# A helical minibinder against a gammaproteobacterial heme-binding protein

A phenylalanine on a short helix marked this site on a heme-binding protein from Gammaproteobacteria, alongside strands bearing both polar and hydrophobic side chains. The binder, 81 residues long, presented two helices joined by a loop. All structures and outcomes here were computed for the interface, and none was measured.

Target: MAFKKINLVDLIQRARNESVNLLIQSQDPEIYLVEADVGGARYAVITDNGQRLMTRSLGAMKRALVGIEYGAATLRHQSSFDEMIGNPVAGSDLALEMPLKL

Starting binder: GPLPGETPAEYVRRLRRFRRRARRAARRELRHLRNLARELIEDQGNPPAEVGRQLGALMAYTRETTREYLRETREAIRAAQ

The predicted pose of the binder on its target:
């Protein structure tokens, strides 16, 4: 269904009282986004301007999330290369997933 | 194959354009994966062997898929000329 959204500031506050897990998504053309699972519900993390929190490096994403309380953080990389060359693969089996320390 | 109404010359030109796009995209993805590996090892402290295994598999996949695409399109170009 439609993806829920949560402002970063609100997420940080909710993380003090609720279970939060973070998924940082790395994708082409080298951008990083983040989703939060808050109490079992998934949210796209946005900034005050209503846009997804987006950075150009993992380090910058870590800095943007500094101080957030979380249970687990995971990096996932999904390539759009297959789609560009005509191999659209929904649910590709080949993806990177790795734990992160923020 | 050629699109309806597409001449062989137009088809070859389209294939050559897509081949250039594929090469550029592959270089971009490989560069991204190398940068990510460095950050995971140097900044995150993840085990180099595990980072290498996962990112190496993605890099090998990217290289092999690109080689196959370029081979197939080269053959199609030769057939159209």
């Amino acid at each position: 269904m439609a993806f829920k959204k949560i402002n970063l500031v609100d997420l940080i506050q909710r993380a003090r009282n609720e279970s939060v897990n973070l998924l940082i998504q790395s994708q082409d053309p080298e951008i990083y986004l983040v989703e939060a699972d808050v109490g079992g519900a998934r949210y796209a993390v946005i900034t005050d301007n209503g846009q997804r929190l987006m950075t150009r490096s993992l380090g910058a994403m870590k800095r943007a999330l500094v101080g957030i309380e979380y249970g687990a953080a995971t990096l996932r990389h999904q390539s759009s290369f297959d789609e560009m060359i005509g191999n659209p693969v929904a649910g590709s089996d080949l993806a990177l997933e790795m734990p992160l320390k923020l | 194959g050629p699109l309806p109404g597409e001449t062989p010359a137009e088809y070859v030109r389209r294939l050559r354009r897509f081949r250039r796009r594929a090469r550029r995209a592959a270089r971009r993805e490989l560069r991204h994966l190398r940068n990510l590996a460095r950050e995971l090892i140097e900044d995150q402290g993840n085990p180099p062997a595990e980072v290498g295994r996962q990112l190496g598999a993605l890099m090998a996949y990217t290289r092999e898929t690109t080689r196959e695409y370029l081979r197939e399109t080269r053959e199609a170009i030769r057939a159209a000329q």

Each step edited the parent sequence, meaning the best binder so far, and was compared with it. Only improvements were carried forward.

## Helix 1 and the target's strands

Step 1, A25S with H32Y, was predicted to impair binding. Serine kept alanine's contact with target F81 but lost target M84. Tyrosine preserved histidine's hydrogen bonds to target S26 and Y32, while trading contact with target Q27 and E30 for P29. Either edit could have been responsible.

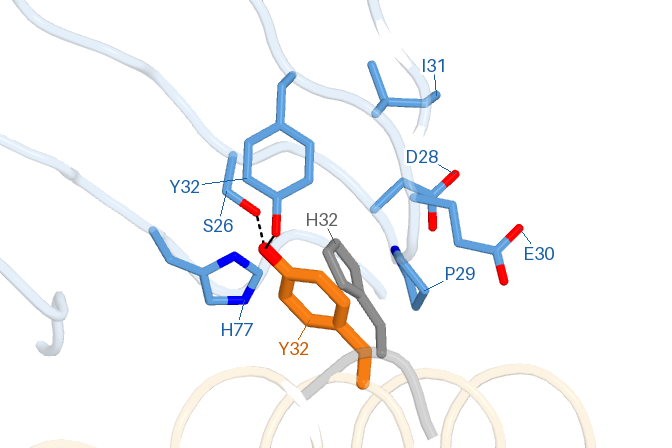
H32Y near target S26, Y32 and H77, with the old side chain gray, the new one orange and target residues blue. In every panel, a dashed line is a polar contact in that particular model; the text counts only contacts that most of the models share.

Step 2, R28K with L36E, was predicted to be tolerated. Lysine lost arginine's salt bridge to target D28. Glutamate gave up leucine's contact with target Y32, stayed against target L75 and hydrogen-bonded to target S26 and H77, perhaps offsetting the loss.

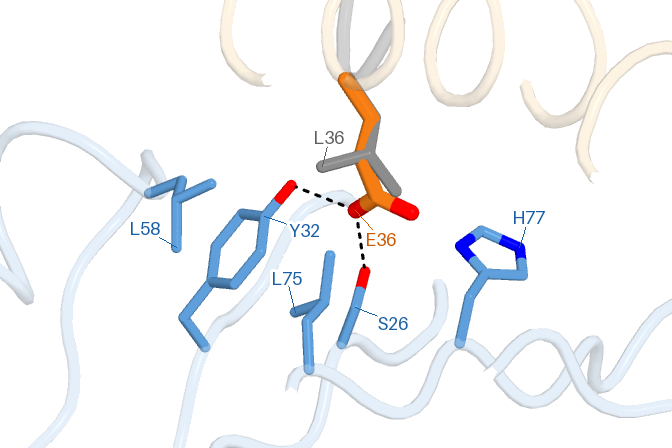
L36E with target S26, Y32, L75 and H77.

Step 3, E29K, left predicted binding about the same. Lysine removed a like-charge pairing with target D28 and still bonded to target S79. However, the hydrogen bond to target H77 and binder R28's salt bridge disappeared, so gains and losses may have cancelled.

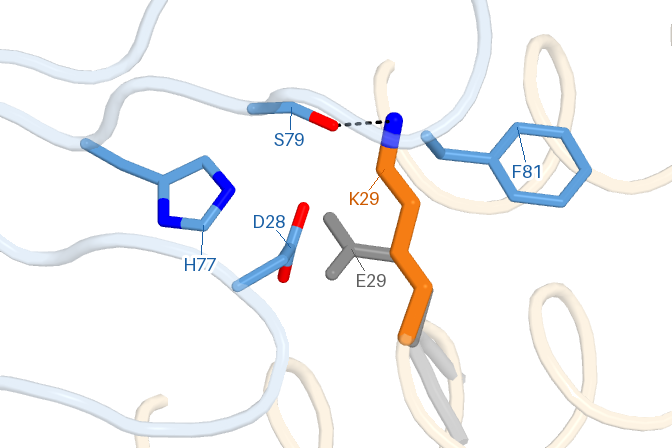
E29K with target D28, H77 and S79.

In step 4, L36E with E39D came out level in the prediction. E36 hydrogen-bonded to target S26, Y32 and H77. The shorter D39 still touched target L58 but lost glutamate's hydrogen bonds to the backbone of target L58 and G59. The starting sequence remained the parent.

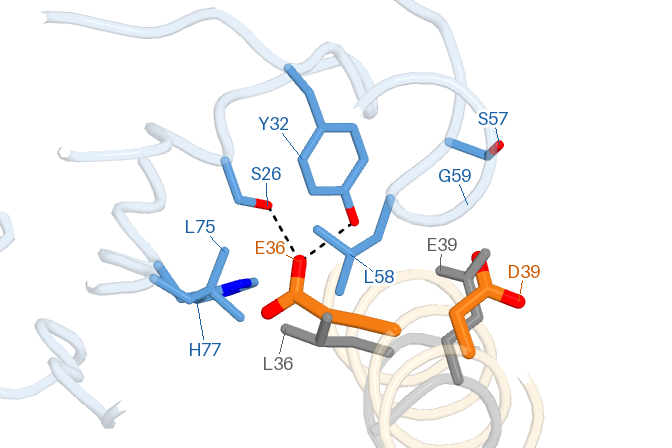
L36E and E39D with target S26, Y32, L58, G59 and H77.

## The two ends of helix 1's binding face

Step 5, A25L, was predicted to improve binding and was carried forward. Leucine met target F81 and M84, as alanine had, but probably covered these hydrophobic side chains more fully. Binder R21 also gained a hydrogen bond to the backbone of target M84.

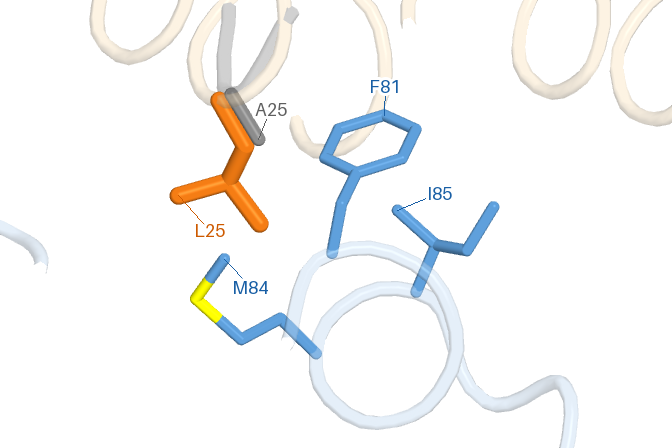
A25L with target F81, M84 and I85.

Step 6, E39K, was expected to give a weaker binder. Lysine lost the backbone hydrogen bonds and found no lasting partner. Target L58 and G59 began a helix, where free backbone NH groups generally favor a negative charge. That could explain why aspartate had been tolerated even without those bonds.

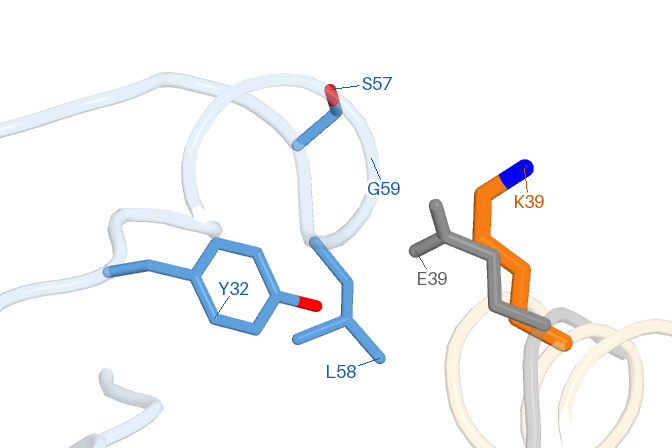
E39K with target S57, L58 and G59.

Step 7, E29Q with E39A, came out far behind in the prediction. Glutamine exchanged a hydrogen bond to target H77 for one to target S79, and binder R28's salt bridge broke. Alanine touched target L58 but offered neither charge nor hydrogen bonds. Since position 29 had tolerated lysine, E39A was the likelier cause.

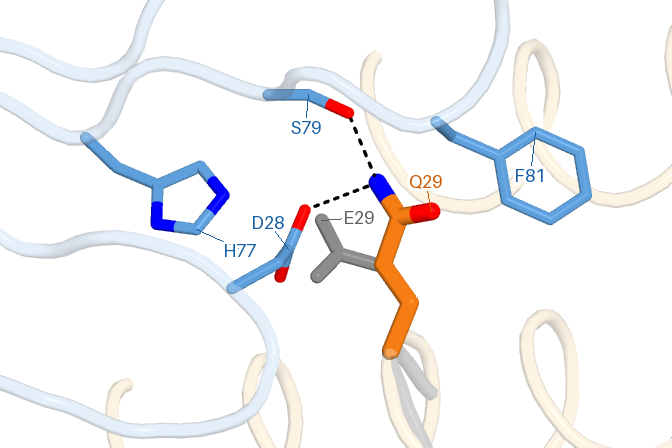
E29Q with target D28, H77, S79 and F81.

## Helix 2 and its neighbors on helix 1

Step 8, E50Q with Y61F, was predicted to be advantageous, and both edits entered the parent sequence. Glutamine only grazed target M98, which glutamate had lain against. Without its hydroxyl, the ring at 61 lost its hydrogen bond to target D82, kept target L94 and reached target S92 and D93. It may have settled better there, but neither edit was tested alone.

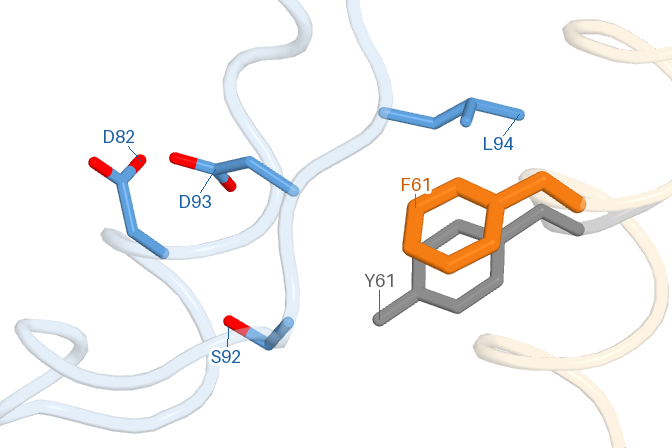
Y61F with target D82, S92, D93 and L94.

Step 9, L33M, was predicted to impair binding severely. Both side chains rested against target H77, while binder F61 lost target S92 and D93. These contacts did not explain so large an effect.

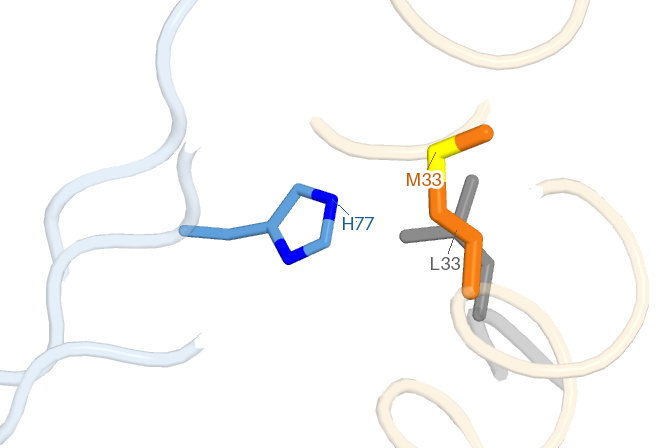
L33M with target H77.

Step 10, T62I with Y69H, made little difference to predicted binding. Neither position had a persistent contact in the parent sequence. Isoleucine reached target F81 and histidine brushed target I85 and N87, with no net benefit.

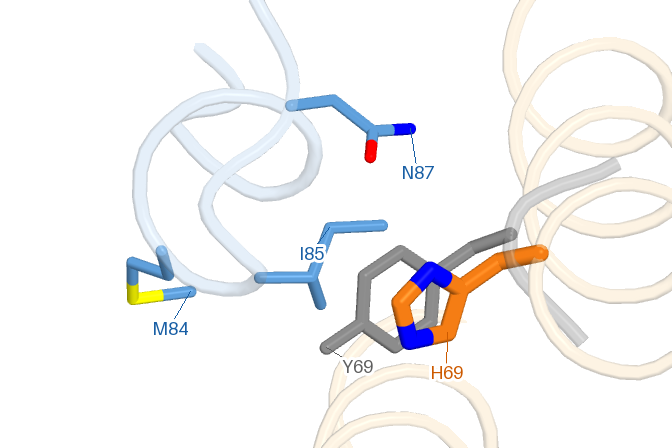
Y69H with target M84, I85 and N87.

Step 11, L25P with L36P, was predicted to be highly damaging. The leucines had contacted target M84 and target Y32, L58 and L75, respectively, but the variant could not be placed reliably on the target. Proline lacks the backbone NH that a helix needs, so helix 1 was probably disrupted.

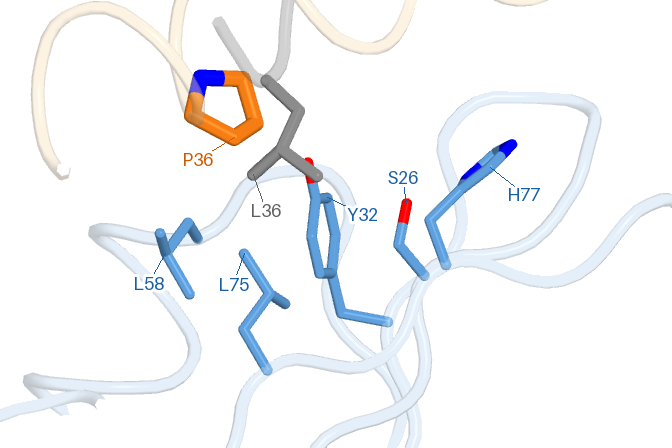
L36P with target Y32, L58 and L75.

Step 12, L40W with L58M, was expected to yield a much weaker binder. Tryptophan kept leucine's contacts with target L75 and M98 and added target P99 and L100. Methionine retained target L94, A95 and L96 but lost target H77. The bulky ring may have crowded the interface, although the edits were not separated.

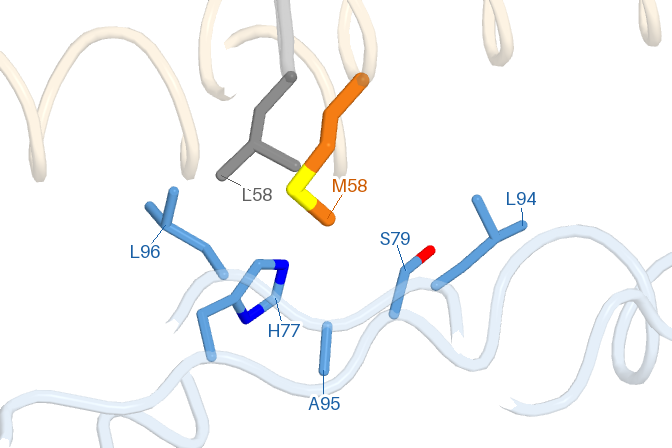
L58M with target H77, L94, A95 and L96.

In step 13, E39I with Q54A came out behind in the prediction. Isoleucine lost the backbone hydrogen bonds and only skimmed target Y32 and L58. Alanine loosened glutamine's contact with target L96. The result was consistent with a preference for an acid at 39.

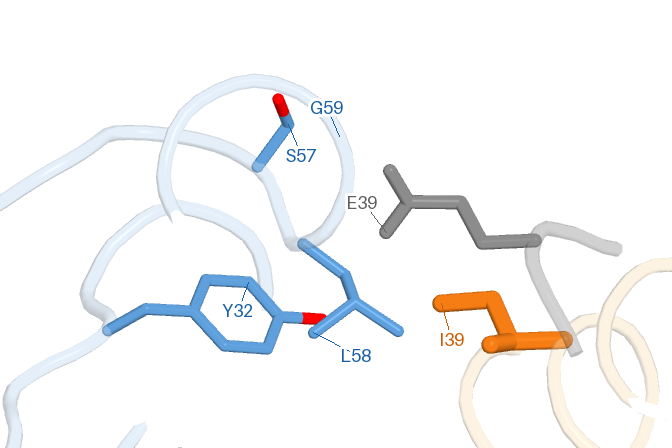
E39I with target Y32, L58 and G59.

## The outer patches and the central strands

Step 14, A22L with N46F, was predicted to improve binding greatly, and both edits were kept. Alanine had made no regular contact, whereas leucine reached target F81 and M84. In the loop, asparagine had scarcely met target M98, whereas phenylalanine lay against target M98 and P99. Both plausibly buried more hydrophobic surface, though their shares were unknown.

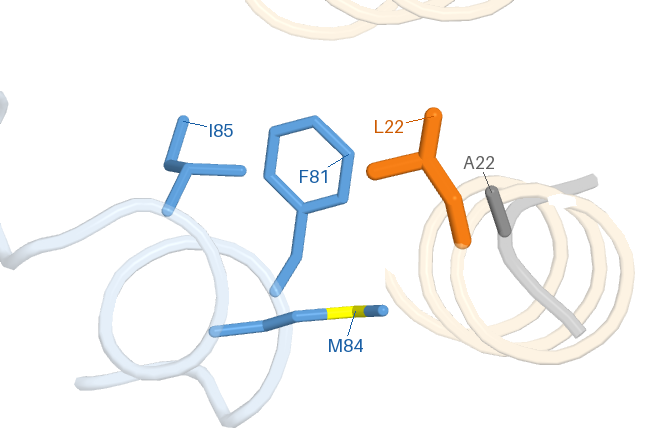
A22L with target F81, M84 and I85.

Step 15, L22M with T62I, was expected to produce a weaker binder. Methionine still met target F81 and M84, and isoleucine, like threonine in this parent, met target F81. However, binder L25 lost that ring. As T62I had been tolerated in step 10, the flexible methionine was the more probable cause.

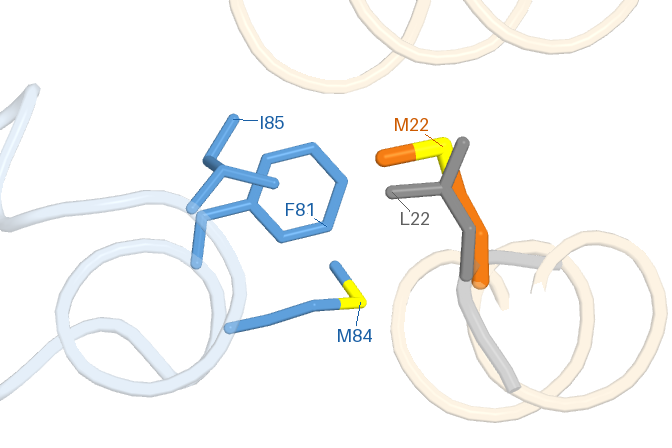
L22M with target F81, M84 and I85.

Step 16, E39R with Q50R, was predicted to be damaging. R39 gave up all of glutamate's contacts with target S57, L58 and G59, and R50 lost a faint contact with target M98. As with lysine, a positive charge at 39 appeared ill suited to the start of the target helix.

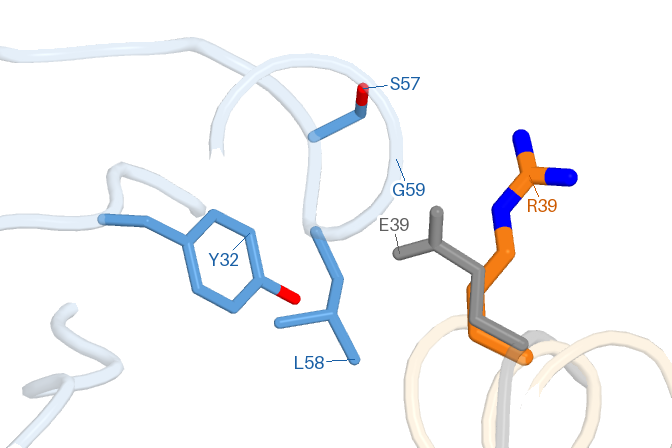
E39R with target S57, L58 and G59.

Step 17, L25A with H32K, came out behind in the prediction. Alanine kept target F81 but lost target S80 and M84. Lysine preserved the hydrogen bonds to target S26 and Y32 and added a salt bridge to target E30. Undoing the favorable A25L probably accounted for at least part of the decline.

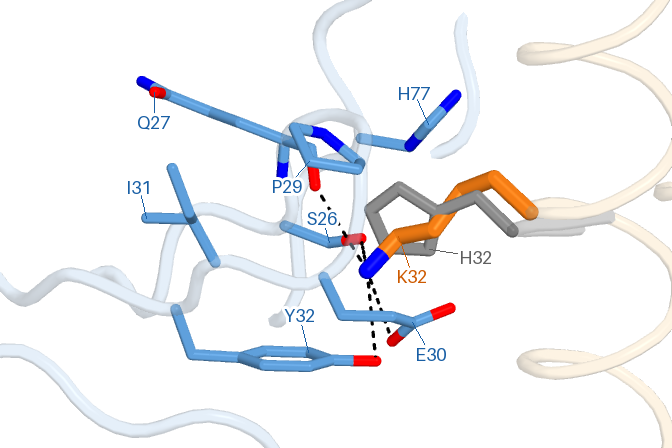
H32K with target S26, Q27, E30 and Y32.

Step 18, R21F, was predicted to impair binding sharply. Arginine had lain along target M84, which phenylalanine hardly reached, and binder F18 and L22 also lost that methionine. The rigid ring seemingly unsettled the surrounding cluster.

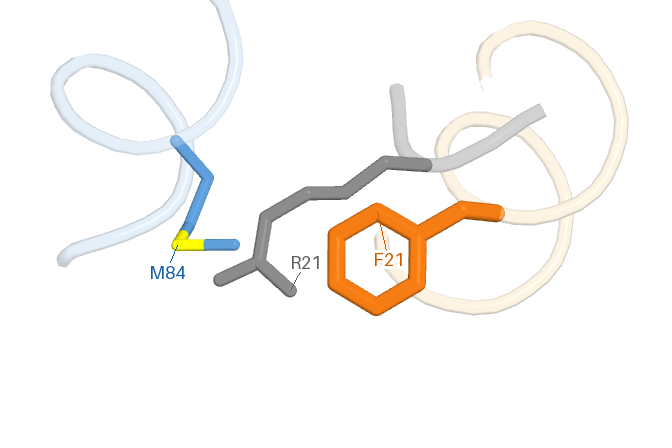
R21F with target M84.

Step 19, R28L with L36F, was expected to give a far weaker binder. L28 lost the salt bridge to target D28 and only brushed target P29. F36 kept target Y32 and L75 and added target S26, H77 and L96. The bridge had been lost without net cost in steps 2 and 3, so crowding by the ring was a plausible but unproven cause.

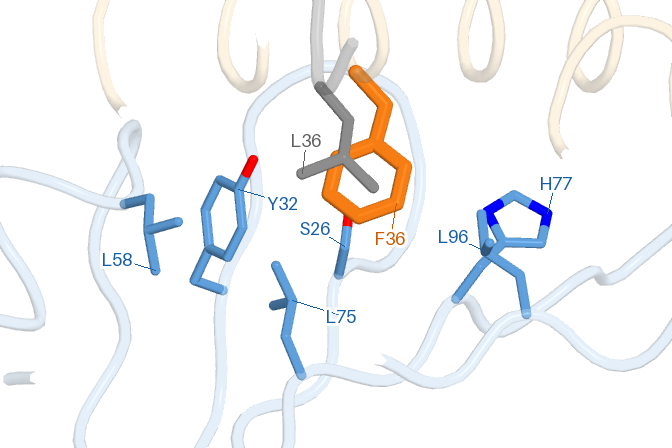
L36F with target S26, Y32, L75, H77 and L96.

## What the target wanted from a binder

The best design, from step 14, carried A22L, A25L, N46F, E50Q and Y61F. It was expected to bind far more strongly than the starting sequence, and its interface was modelled with confidence.

Final binder: GPLPGETPAEYVRRLRRFRRRLRRLARRELRHLRNLARELIEDQGFPPAQVGRQLGALMAFTRETTREYLRETREAIRAAQ

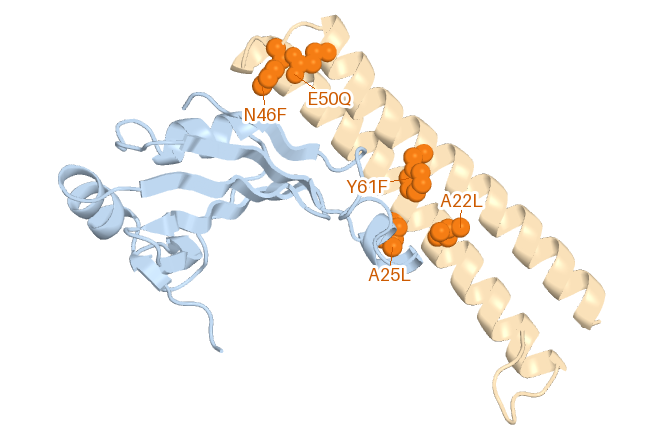
The final complex, with the target pale blue, the binder pale orange and side chains that differ from the start as orange spheres.

The predictions favored hydrophobic cover at both ends of the site: binder L22 and L25 on target F81 and M84, supported by binder R21, and binder F46 on target M98 and P99. Binder F61, introduced with Q50, ended up against target I85, P88, V89 and L94. Of these five edits, only A25L was tested alone.

Between these patches, the predictions favored an acid at binder position 39, facing the backbone of target L58 and G59, and leucine at 33, against target H77. Binder H32 bonded to target S26 and Y32, and its replacements fared worse, though always alongside an edit at 25. Position 36 accepted leucine or glutamate, and position 29 either charge.

The predictions disfavored basic or nonpolar residues at 39, phenylalanine at 21, methionine at 33 and prolines within helix 1. On the evidence of paired edits, they also argued against methionine at 22 and large aromatics at 36 or 40, even where those rings touched more of the target.